Mutating an antibody against an ArsR family regulator

The target was an ArsR family transcriptional regulator from a Paracoccaceae bacterium: MSRPETDHIARLSFAMGHPRRVALFDLLSARPETGNSLAALENASKIPRASLIYHLRRMESVGLVRRRAKGSSTELTLVRSALSPLKSAVASRACGTLSAGIQPPKLKVYT

The starting antibody Fv, numbered sequentially along each chain, was: VH: EVQLVESGGNLVQPGGSLRLSCEVSGFTLSSYLMSWVRQAPGQGLEWLSIIPESGFSLYAESVKDRFTISRPDSKNTLYLQMNSLRAEDTGTYFCARVHDYFSESMDVWGQGTTVTVSS VL: DIQMTQSPSSLSASVGDRVTITCQASQDISRYLNWYQQKPGKAPKLLIYGASSLHTGVSSKFSGSGSGTHFTLTISSLQPEDIATYYCQQDYDPKQSFGGGTKVEIK

Predicted structure:
Amino acid sequence: MSRPETDHIARLSFAMGHPRRVALFDLLSARPETGNSLAALENASKIPRASLIYHLRRMESVGLVRRRAKGSSTELTLVRSALSPLKSAVASRACGTLSAGIQPPKLKVYT
Amino acid sequence: EVQLVESGGNLVQPGGSLRLSCEVSGFTLSSYLMSWVRQAPGQGLEWLSIIPESGFSLYAESVKDRFTISRPDSKNTLYLQMNSLRAEDTGTYFCARVHDYFSESMDVWGQGTTVTVSS
Amino acid sequence: DIQMTQSPSSLSASVGDRVTITCQASQDISRYLNWYQQKPGKAPKLLIYGASSLHTGVSSKFSGSGSGTHFTLTISSLQPEDIATYYCQQDYDPKQSFGGGTKVEIK
Repeated sequence: MSRPETDHIARLSFAMGHPRRVALFDLLSARPETGNSLAALENASKIPRASLIYHLRRMESVGLVRRRAKGSSTELTLVRSALSPLKSAVASRACGTLSAGIQPPKLKVYT
Repeated sequence: EVQLVESGGNLVQPGGSLRLSCEVSGFTLSSYLMSWVRQAPGQGLEWLSIIPESGFSLYAESVKDRFTISRPDSKNTLYLQMNSLRAEDTGTYFCARVHDYFSESMDVWGQGTTVTVSS
Repeated sequence: DIQMTQSPSSLSASVGDRVTITCQASQDISRYLNWYQQKPGKAPKLLIYGASSLHTGVSSKFSGSGSGTHFTLTISSLQPEDIATYYCQQDYDPKQSFGGGTKVEIK
């Protein structure tokens, strides 16, 4: 993995690395297409408004959350695809360093 | 080498204004969250404000609407604009770098600049 | 807002003593608790982050423990250079807050 990818994985991990931001991710996941108003997220999360905006900004800085205009209001939506690099990085490391080309043993059934 | 140097501390009268500066070196200011913390004489540390890399800032209730943290894009300088100063604002003011990879602890501090508010 | 209560506010101990300082949060802050050392006339210095992680370059004589609402900082063997005021600080909420400090002196 290149150094820019490693830095990005670290930033994604930090953005998800807080109980409040995990809870916000779950709330945003519940309405992926319509989005959530800031007021709705404040009511559901019980996070004080100024702190809520801070958490959302941290998620926005890595592309996990996007602001969209919808009519006269602003909505917050989850950009689930932004997690793909982290998902891949975790999957490859959870399998360990088996990249040494270990192959399953051949089965005689094939002959 | 990473360094933070505060300046602008002075004697001011109640109701006055003052702007503190924090000049940074050894890192890119816009890549880090930054904070201001103060300490009244003989007292403990009081967190004042935090500014993330992009625009939205938070303030302690004691200074909300009177103090403004900023970092203009063209400078390696963090500012704290202090308006409507009161005697209880007297103290040493530190700028600090907030580390955002592992925690939001303050890993680098300046030496502070002293503000005195008296008539 | 999250309030942090340190105890004791001051203590005196002998050289070589094991010193423990406590910090109580007004709500569950998980492990989002940092410790700082401030010597007289100096800026604070980060010792511990994340309740128990030692900051780079800090002596292993310092250790932190705790989670939730109750946290401790331990100095394994107090020496003259450890005379300072120690502060806990929560970073669970971005509106951060410090404890009142614990002044440590030698008898």

Nothing here was measured in an experiment; all structures and binding effects are computational predictions.

The light-chain Ser30→Tyr mutant was predicted to bind the target more avidly than the starting design. Serine at this CDR-L1 position had made no lasting contact, whereas tyrosine rested against target Pro19. Aromatic rings often stack well on proline, which probably explained the gain. This mutant became the running best.

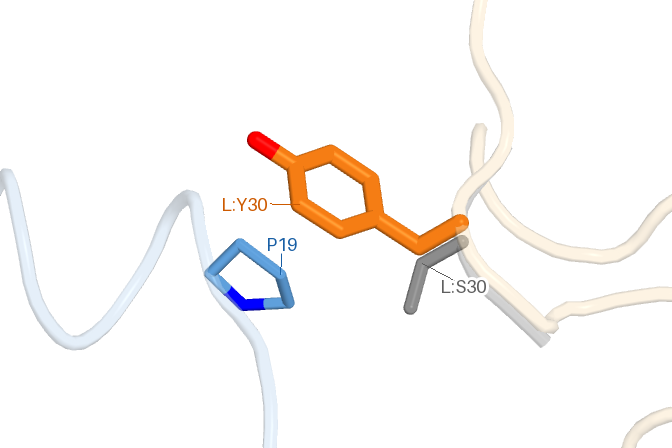
Light-chain Ser30→Tyr beside target Pro19, with the old side chain in gray, the new one in orange and the target residue in blue. Each close-up shows one of several predicted models, with close polar atoms joined by dashes; only those that persist from model to model count as bonds in the text.

For heavy-chain Glu104→Ile, predicted affinity stayed about level. The CDR-H3 glutamate had leaned on target Tyr54, hydrogen-bonded to it and formed a salt bridge with target Arg58. Isoleucine only grazed Tyr54, and heavy-chain Tyr101 lost its contact with target Ala10. The contacts did not explain why these losses cost so little. The running best kept Glu104.

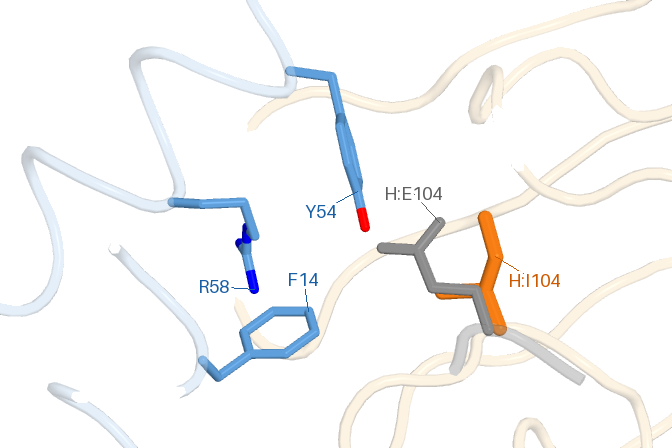
Heavy-chain Glu104→Ile with target Phe14, Tyr54 and Arg58.

With heavy-chain Pro52→Met + Ser54→Pro + Tyr101→Ile, the modelled complex seemed about as tightly bound as the running best. In CDR-H2, Met52 lay along target Tyr54, Arg57 and Arg58, where proline had only brushed Tyr54, and neighbouring heavy-chain Glu53 gained a salt bridge to Arg57. However, the new Pro54 lost serine's faint contact with target Ser61, and Ile101 in CDR-H3 merely skimmed target Ala10 and Phe14, where tyrosine had sat against Ala10. Gains and losses may have cancelled, and none of the mutations was kept.

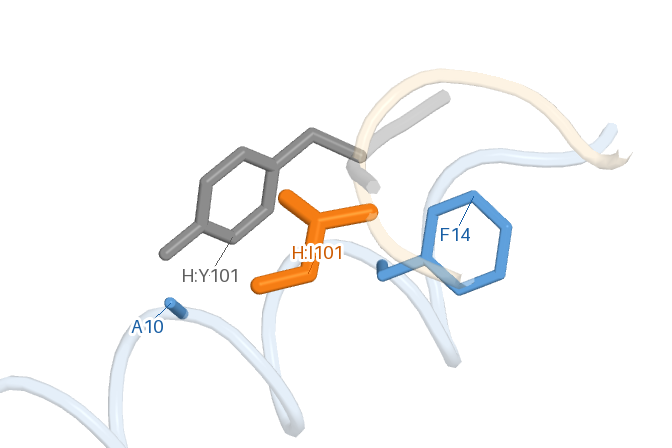
Heavy-chain Tyr101→Ile with target Ala10 and Phe14.

The predicted consequence of heavy-chain Tyr101→Phe + Phe102→Asn was preserved binding. Position 101 gave up its packing against target Ala10 for a light touch on target Phe14, while Asn102 settled against Phe14, which the old phenylalanine had hardly reached. Contact seemed simply to move from one CDR-H3 residue to the next, and the running best stayed as it was.

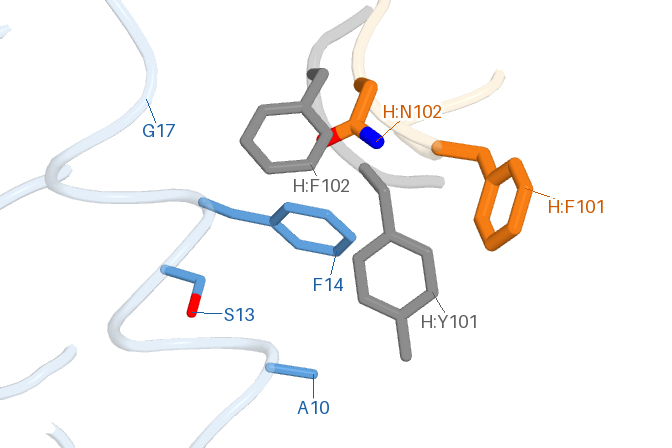
Heavy-chain Tyr101→Phe + Phe102→Asn with target Ala10, Ser13, Phe14 and Gly17.

After heavy-chain Leu33→Ser + Pro52→Ile, computed affinity improved over the running best. In CDR-H1, Leu33 had pressed against target Arg58, and serine hydrogen-bonded to it instead, plausibly a better match for arginine's charged tip. Ile52 replaced proline's glancing contact with target Tyr54 by packing across Tyr54, Arg57 and Arg58. Heavy-chain Ile50 also met Tyr54, and heavy-chain Tyr101 reached target Asp7. Both mutations were carried forward, though neither could be credited alone.

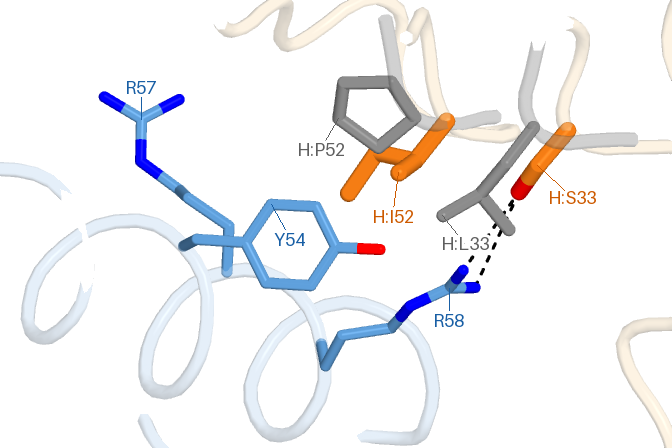
Heavy-chain Leu33→Ser + Pro52→Ile with target Tyr54, Arg57 and Arg58.

The heavy-chain Ile52→Gln mutant was expected to associate with the target about as readily as the running best. Glutamine let go of target Arg57 and Arg58 but stayed against Tyr54 and hydrogen-bonded to its backbone. That polar bond may have made up for the lost packing, suggesting that this helix could be engaged in more than one way. Ile52 stayed.

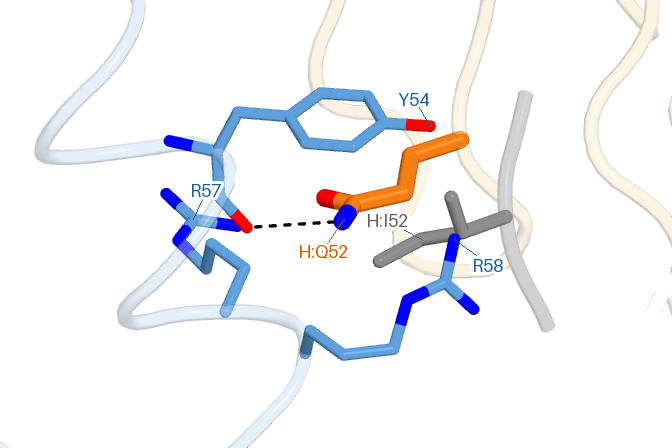
Heavy-chain Ile52→Gln with target Tyr54, Arg57 and Arg58.

The mutant carrying heavy-chain Ile50→Trp + heavy-chain Glu104→Asp + light-chain Tyr30→Met was predicted to bind far less avidly than the running best. Beforehand, Ile50 in CDR-H2 had contacted target Tyr54, Glu104 had engaged target Phe14, Tyr54 and Arg58, and Tyr30 had covered target Pro19. The mutant could not be placed reliably on the target, so its contacts were unknown. Crowding of Tyr54 by the bulky tryptophan was one possible cause. All three mutations were dropped.

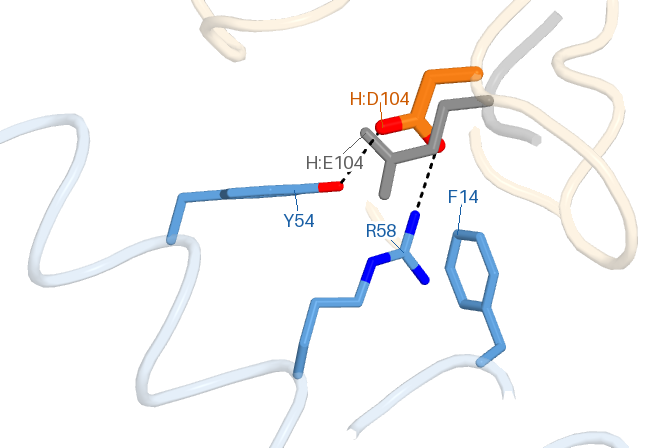
Heavy-chain Glu104→Asp with target Phe14, Tyr54 and Arg58.

For heavy-chain Ile52→Met + light-chain Tyr92→Ser, predicted affinity fell sharply, and no dependable arrangement of the complex emerged. Ile52 had spanned target Tyr54, Arg57 and Arg58. Tyr92, in CDR-L3, had lain across target His18, Pro19 and Arg20, with a backbone hydrogen bond to His18. Because Met52 had been tolerated in an earlier combination, losing the tyrosine ring seemed the likelier cause, although it was not tested alone. Neither mutation was kept.

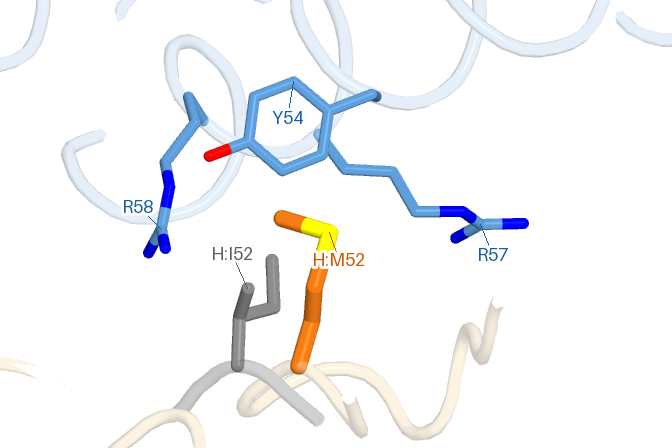
Heavy-chain Ile52→Met with target Tyr54, Arg57 and Arg58.

With heavy-chain Tyr101→Pro + heavy-chain Phe102→His + light-chain Tyr32→Phe, the modelled complex seemed more tightly bound. Tyr101 had contacted target Asp7, Ala10 and Arg11, hydrogen-bonding to Asp7, whereas proline nestled against Ala10 and Phe14. His102 made only marginal contact, as phenylalanine had. In CDR-L1, Phe32 stayed against target His18 and Pro19 but lost tyrosine's hydrogen bond to the Gly17 backbone. A compact, nonpolar proline may have suited the hydrophobic patch at Ala10 and Phe14, but its share of the gain was unknown. All three mutations entered the running best.

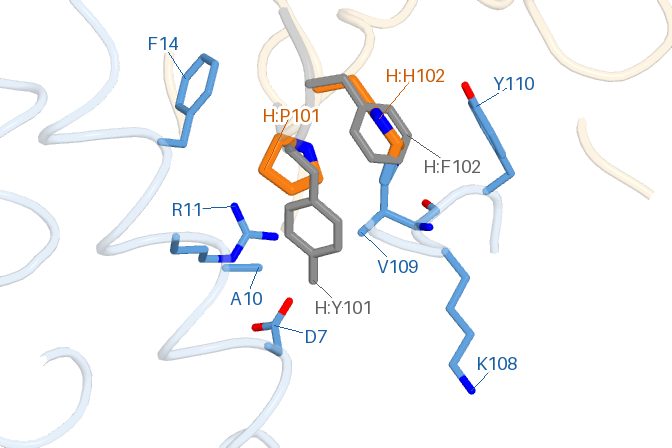
Heavy-chain Tyr101→Pro + Phe102→His with target residues including Asp7, Ala10, Arg11 and Phe14.

The predicted consequence of heavy-chain Pro101→Phe + heavy-chain Glu104→Ser + light-chain Phe32→Tyr was weakened binding. Tyr32 regained its bond to the target Gly17 backbone, but Phe101 left target Phe14 and scarcely reached Ala10. Ser104 lost glutamate's hold on target Phe14, Tyr54 and Arg58, keeping just a trace of contact with Tyr54. The antibody also shifted, parting heavy-chain Ile50 from target Tyr54 and heavy-chain Ile52 from target Arg57. The CDR-H3 changes may together have unsettled the fit, and the mutant was set aside.

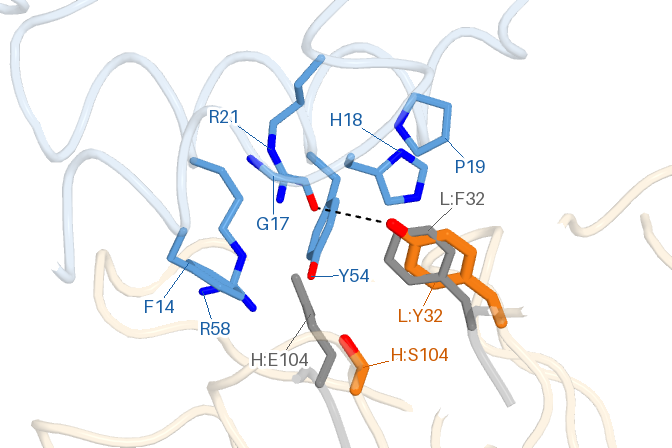
Light-chain Phe32→Tyr + heavy-chain Glu104→Ser with target residues including Gly17, His18, Pro19, Tyr54 and Arg58.

After light-chain Phe32→Asn, computed affinity diminished relative to the running best. The phenylalanine ring had rested on target His18 and Pro19, and the smaller, polar asparagine hardly reached either. As a lone mutation, this was good evidence that the site favored a broad aromatic face. Phe32 was retained.

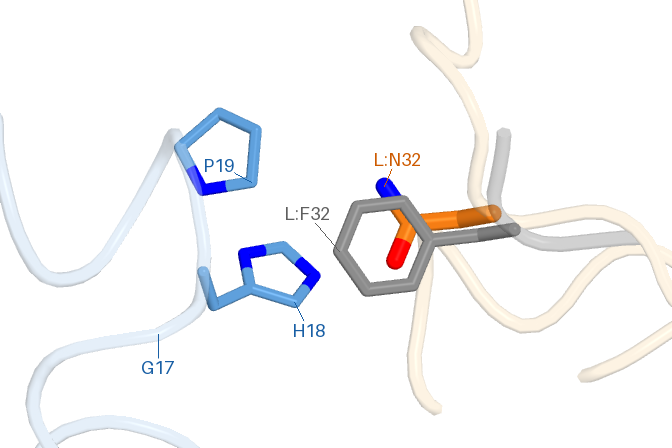
Light-chain Phe32→Asn with target Gly17, His18 and Pro19.

The mutant with heavy-chain Tyr32→His + light-chain Tyr30→Ile + light-chain Asp93→Leu was expected to associate less readily than the running best. Heavy-chain position 32, in CDR-H1, had no stable contact either way, and Ile30 still met target Pro19. In CDR-L3, however, Asp93 had formed a salt bridge with target Arg20 and a hydrogen bond with target Ser51, while leucine only brushed Arg20. Light-chain Tyr92 also slipped off Arg20, though heavy-chain Asp100 gained contact with target Phe14. Losing aspartate's polar bonds was the most plausible explanation, and the mutations were discarded.

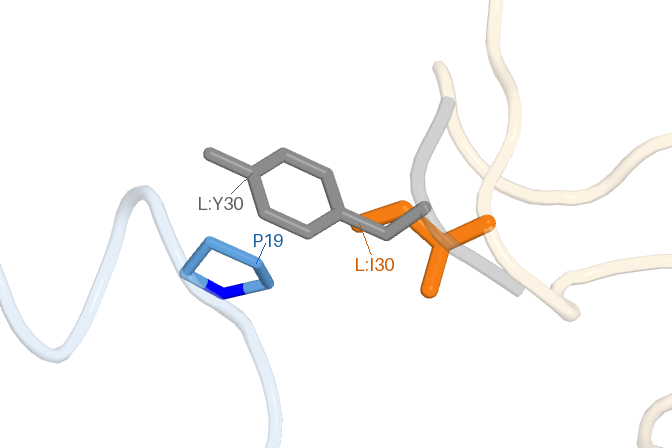
Light-chain Tyr30→Ile with target Pro19.

The heavy-chain Val98→Ile + Pro101→Phe mutant was predicted to bind less avidly than the running best. Position 98 in CDR-H3 made no consistent target contact with either side chain. Phe101 lay against target Arg11 instead of proline's partners, Ala10 and Phe14. This again suggested that proline fitted that patch better, although an indirect effect of Ile98 remained possible. Neither mutation was carried forward.

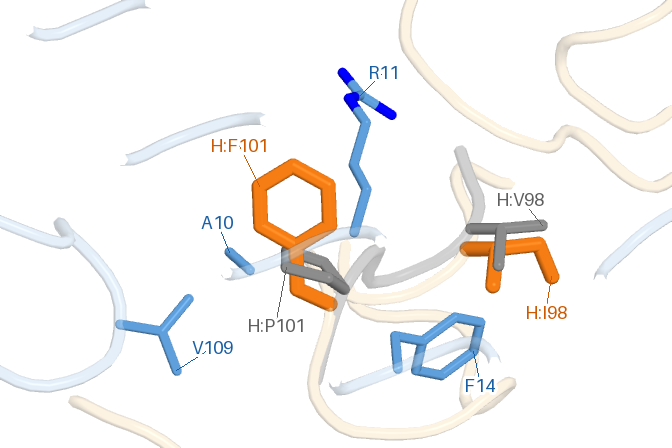
Heavy-chain Val98→Ile + Pro101→Phe with target Ala10, Arg11, Phe14 and Val109.

For heavy-chain Asp100→Asn, predicted affinity was essentially flat. Removing this CDR-H3 charge broke a salt bridge with target Arg58 and left only a slight contact with target Phe14. The bridge may have been dispensable because Arg58 had other partners, including heavy-chain Ser33 and Glu104. The running best kept Asp100.

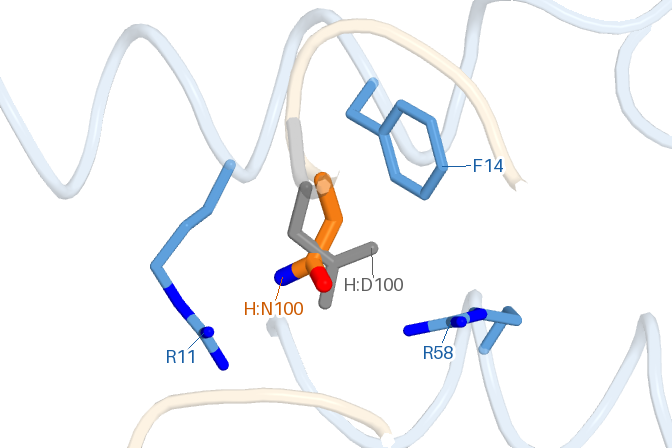
Heavy-chain Asp100→Asn with target Arg11, Phe14 and Arg58.

With light-chain Tyr30→Phe + Thr56→Trp + Tyr92→Lys, the modelled complex seemed far more loosely bound. Lys92 preserved the backbone hydrogen bond to target His18 but lost the ring's packing across His18, Pro19 and Arg20, and its positive charge may have been unwelcome near that arginine. Phe30 no longer held target Pro19, and heavy-chain Pro101 came away from target Phe14. Position 56, in CDR-L2, had no persistent contact before or after. The lost packing around Pro19 probably mattered most, and the mutant was dropped.

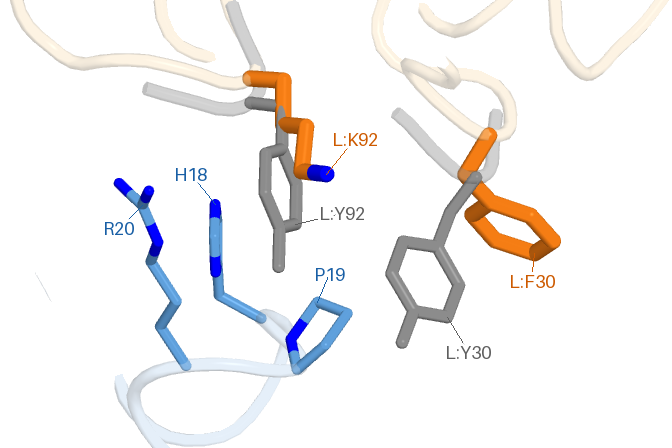
Light-chain Tyr30→Phe + Tyr92→Lys with target His18, Pro19 and Arg20.

The predicted consequence of light-chain His55→Met + Tyr92→Trp was largely unchanged binding. Neither residue at CDR-L2 position 55 engaged the target steadily. Trp92 reproduced tyrosine's backbone hydrogen bond to target His18 and its packing over His18, Pro19 and Arg20, suggesting that either large aromatic side chain could serve. The mutations were not adopted.

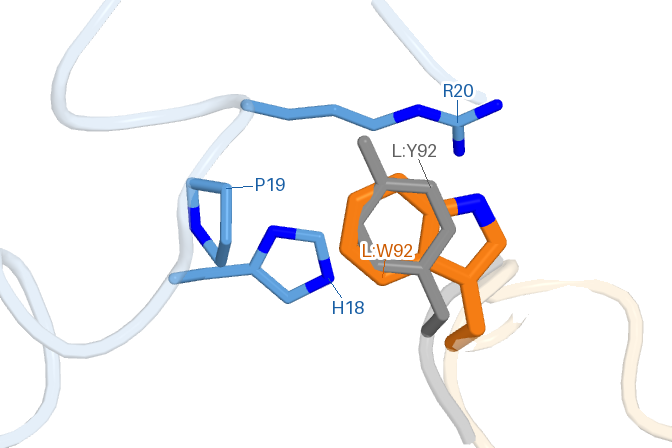
Light-chain Tyr92→Trp with target His18, Pro19 and Arg20.

The best design overall combined heavy-chain Leu33→Ser + Pro52→Ile + Tyr101→Pro + Phe102→His with light-chain Ser30→Tyr + Tyr32→Phe. It was predicted to bind far better than the starting design, and its interface was modelled with confidence.

Its sequence was: VH: EVQLVESGGNLVQPGGSLRLSCEVSGFTLSSYSMSWVRQAPGQGLEWLSIIIESGFSLYAESVKDRFTISRPDSKNTLYLQMNSLRAEDTGTYFCARVHDPHSESMDVWGQGTTVTVSS VL: DIQMTQSPSSLSASVGDRVTITCQASQDIYRFLNWYQQKPGKAPKLLIYGASSLHTGVSSKFSGSGSGTHFTLTISSLQPEDIATYYCQQDYDPKQSFGGGTKVEIK

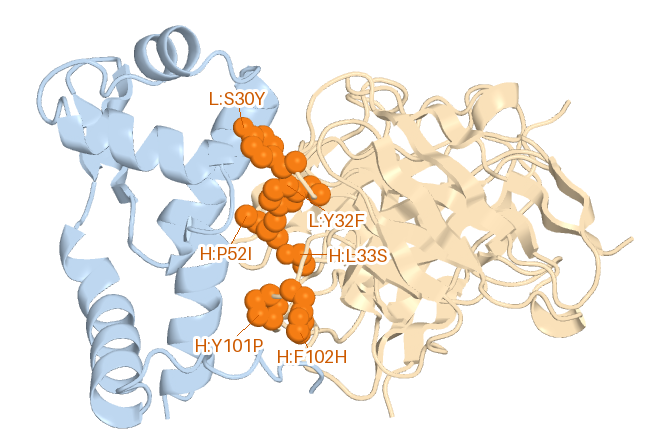
The whole final complex, with the target in pale blue, the antibody in pale orange and the side chains that differ from the start as orange spheres.

Against this target, the predictions favored aromatic cover over target His18, Pro19 and Arg20, supplied by light-chain Tyr30, Phe32 and either tyrosine or tryptophan at 92. Alongside these, they appeared to favor an acidic light-chain residue 93 to pair with target Arg20 and Ser51.

On the heavy chain, the favored combination put a compact Pro101 against target Ala10 and Phe14, a small polar Ser33 at target Arg58, and nonpolar Ile50, Ile52, Phe56 and Leu58 around target Tyr54, with glutamine also tolerated at 52. Heavy-chain Glu53, Asp100 and Glu104 all formed salt bridges with Arg58, though the charge at either 100 or 104 could be removed singly at little predicted cost.

The clearest change to avoid was swapping the ring at light-chain 32 for a small polar residue. Less certainly, because they were tested only in combinations, the predictions also disfavored serine or lysine at light-chain 92, leucine at light-chain 93, tryptophan at heavy-chain 50 and phenylalanine in place of heavy-chain Pro101.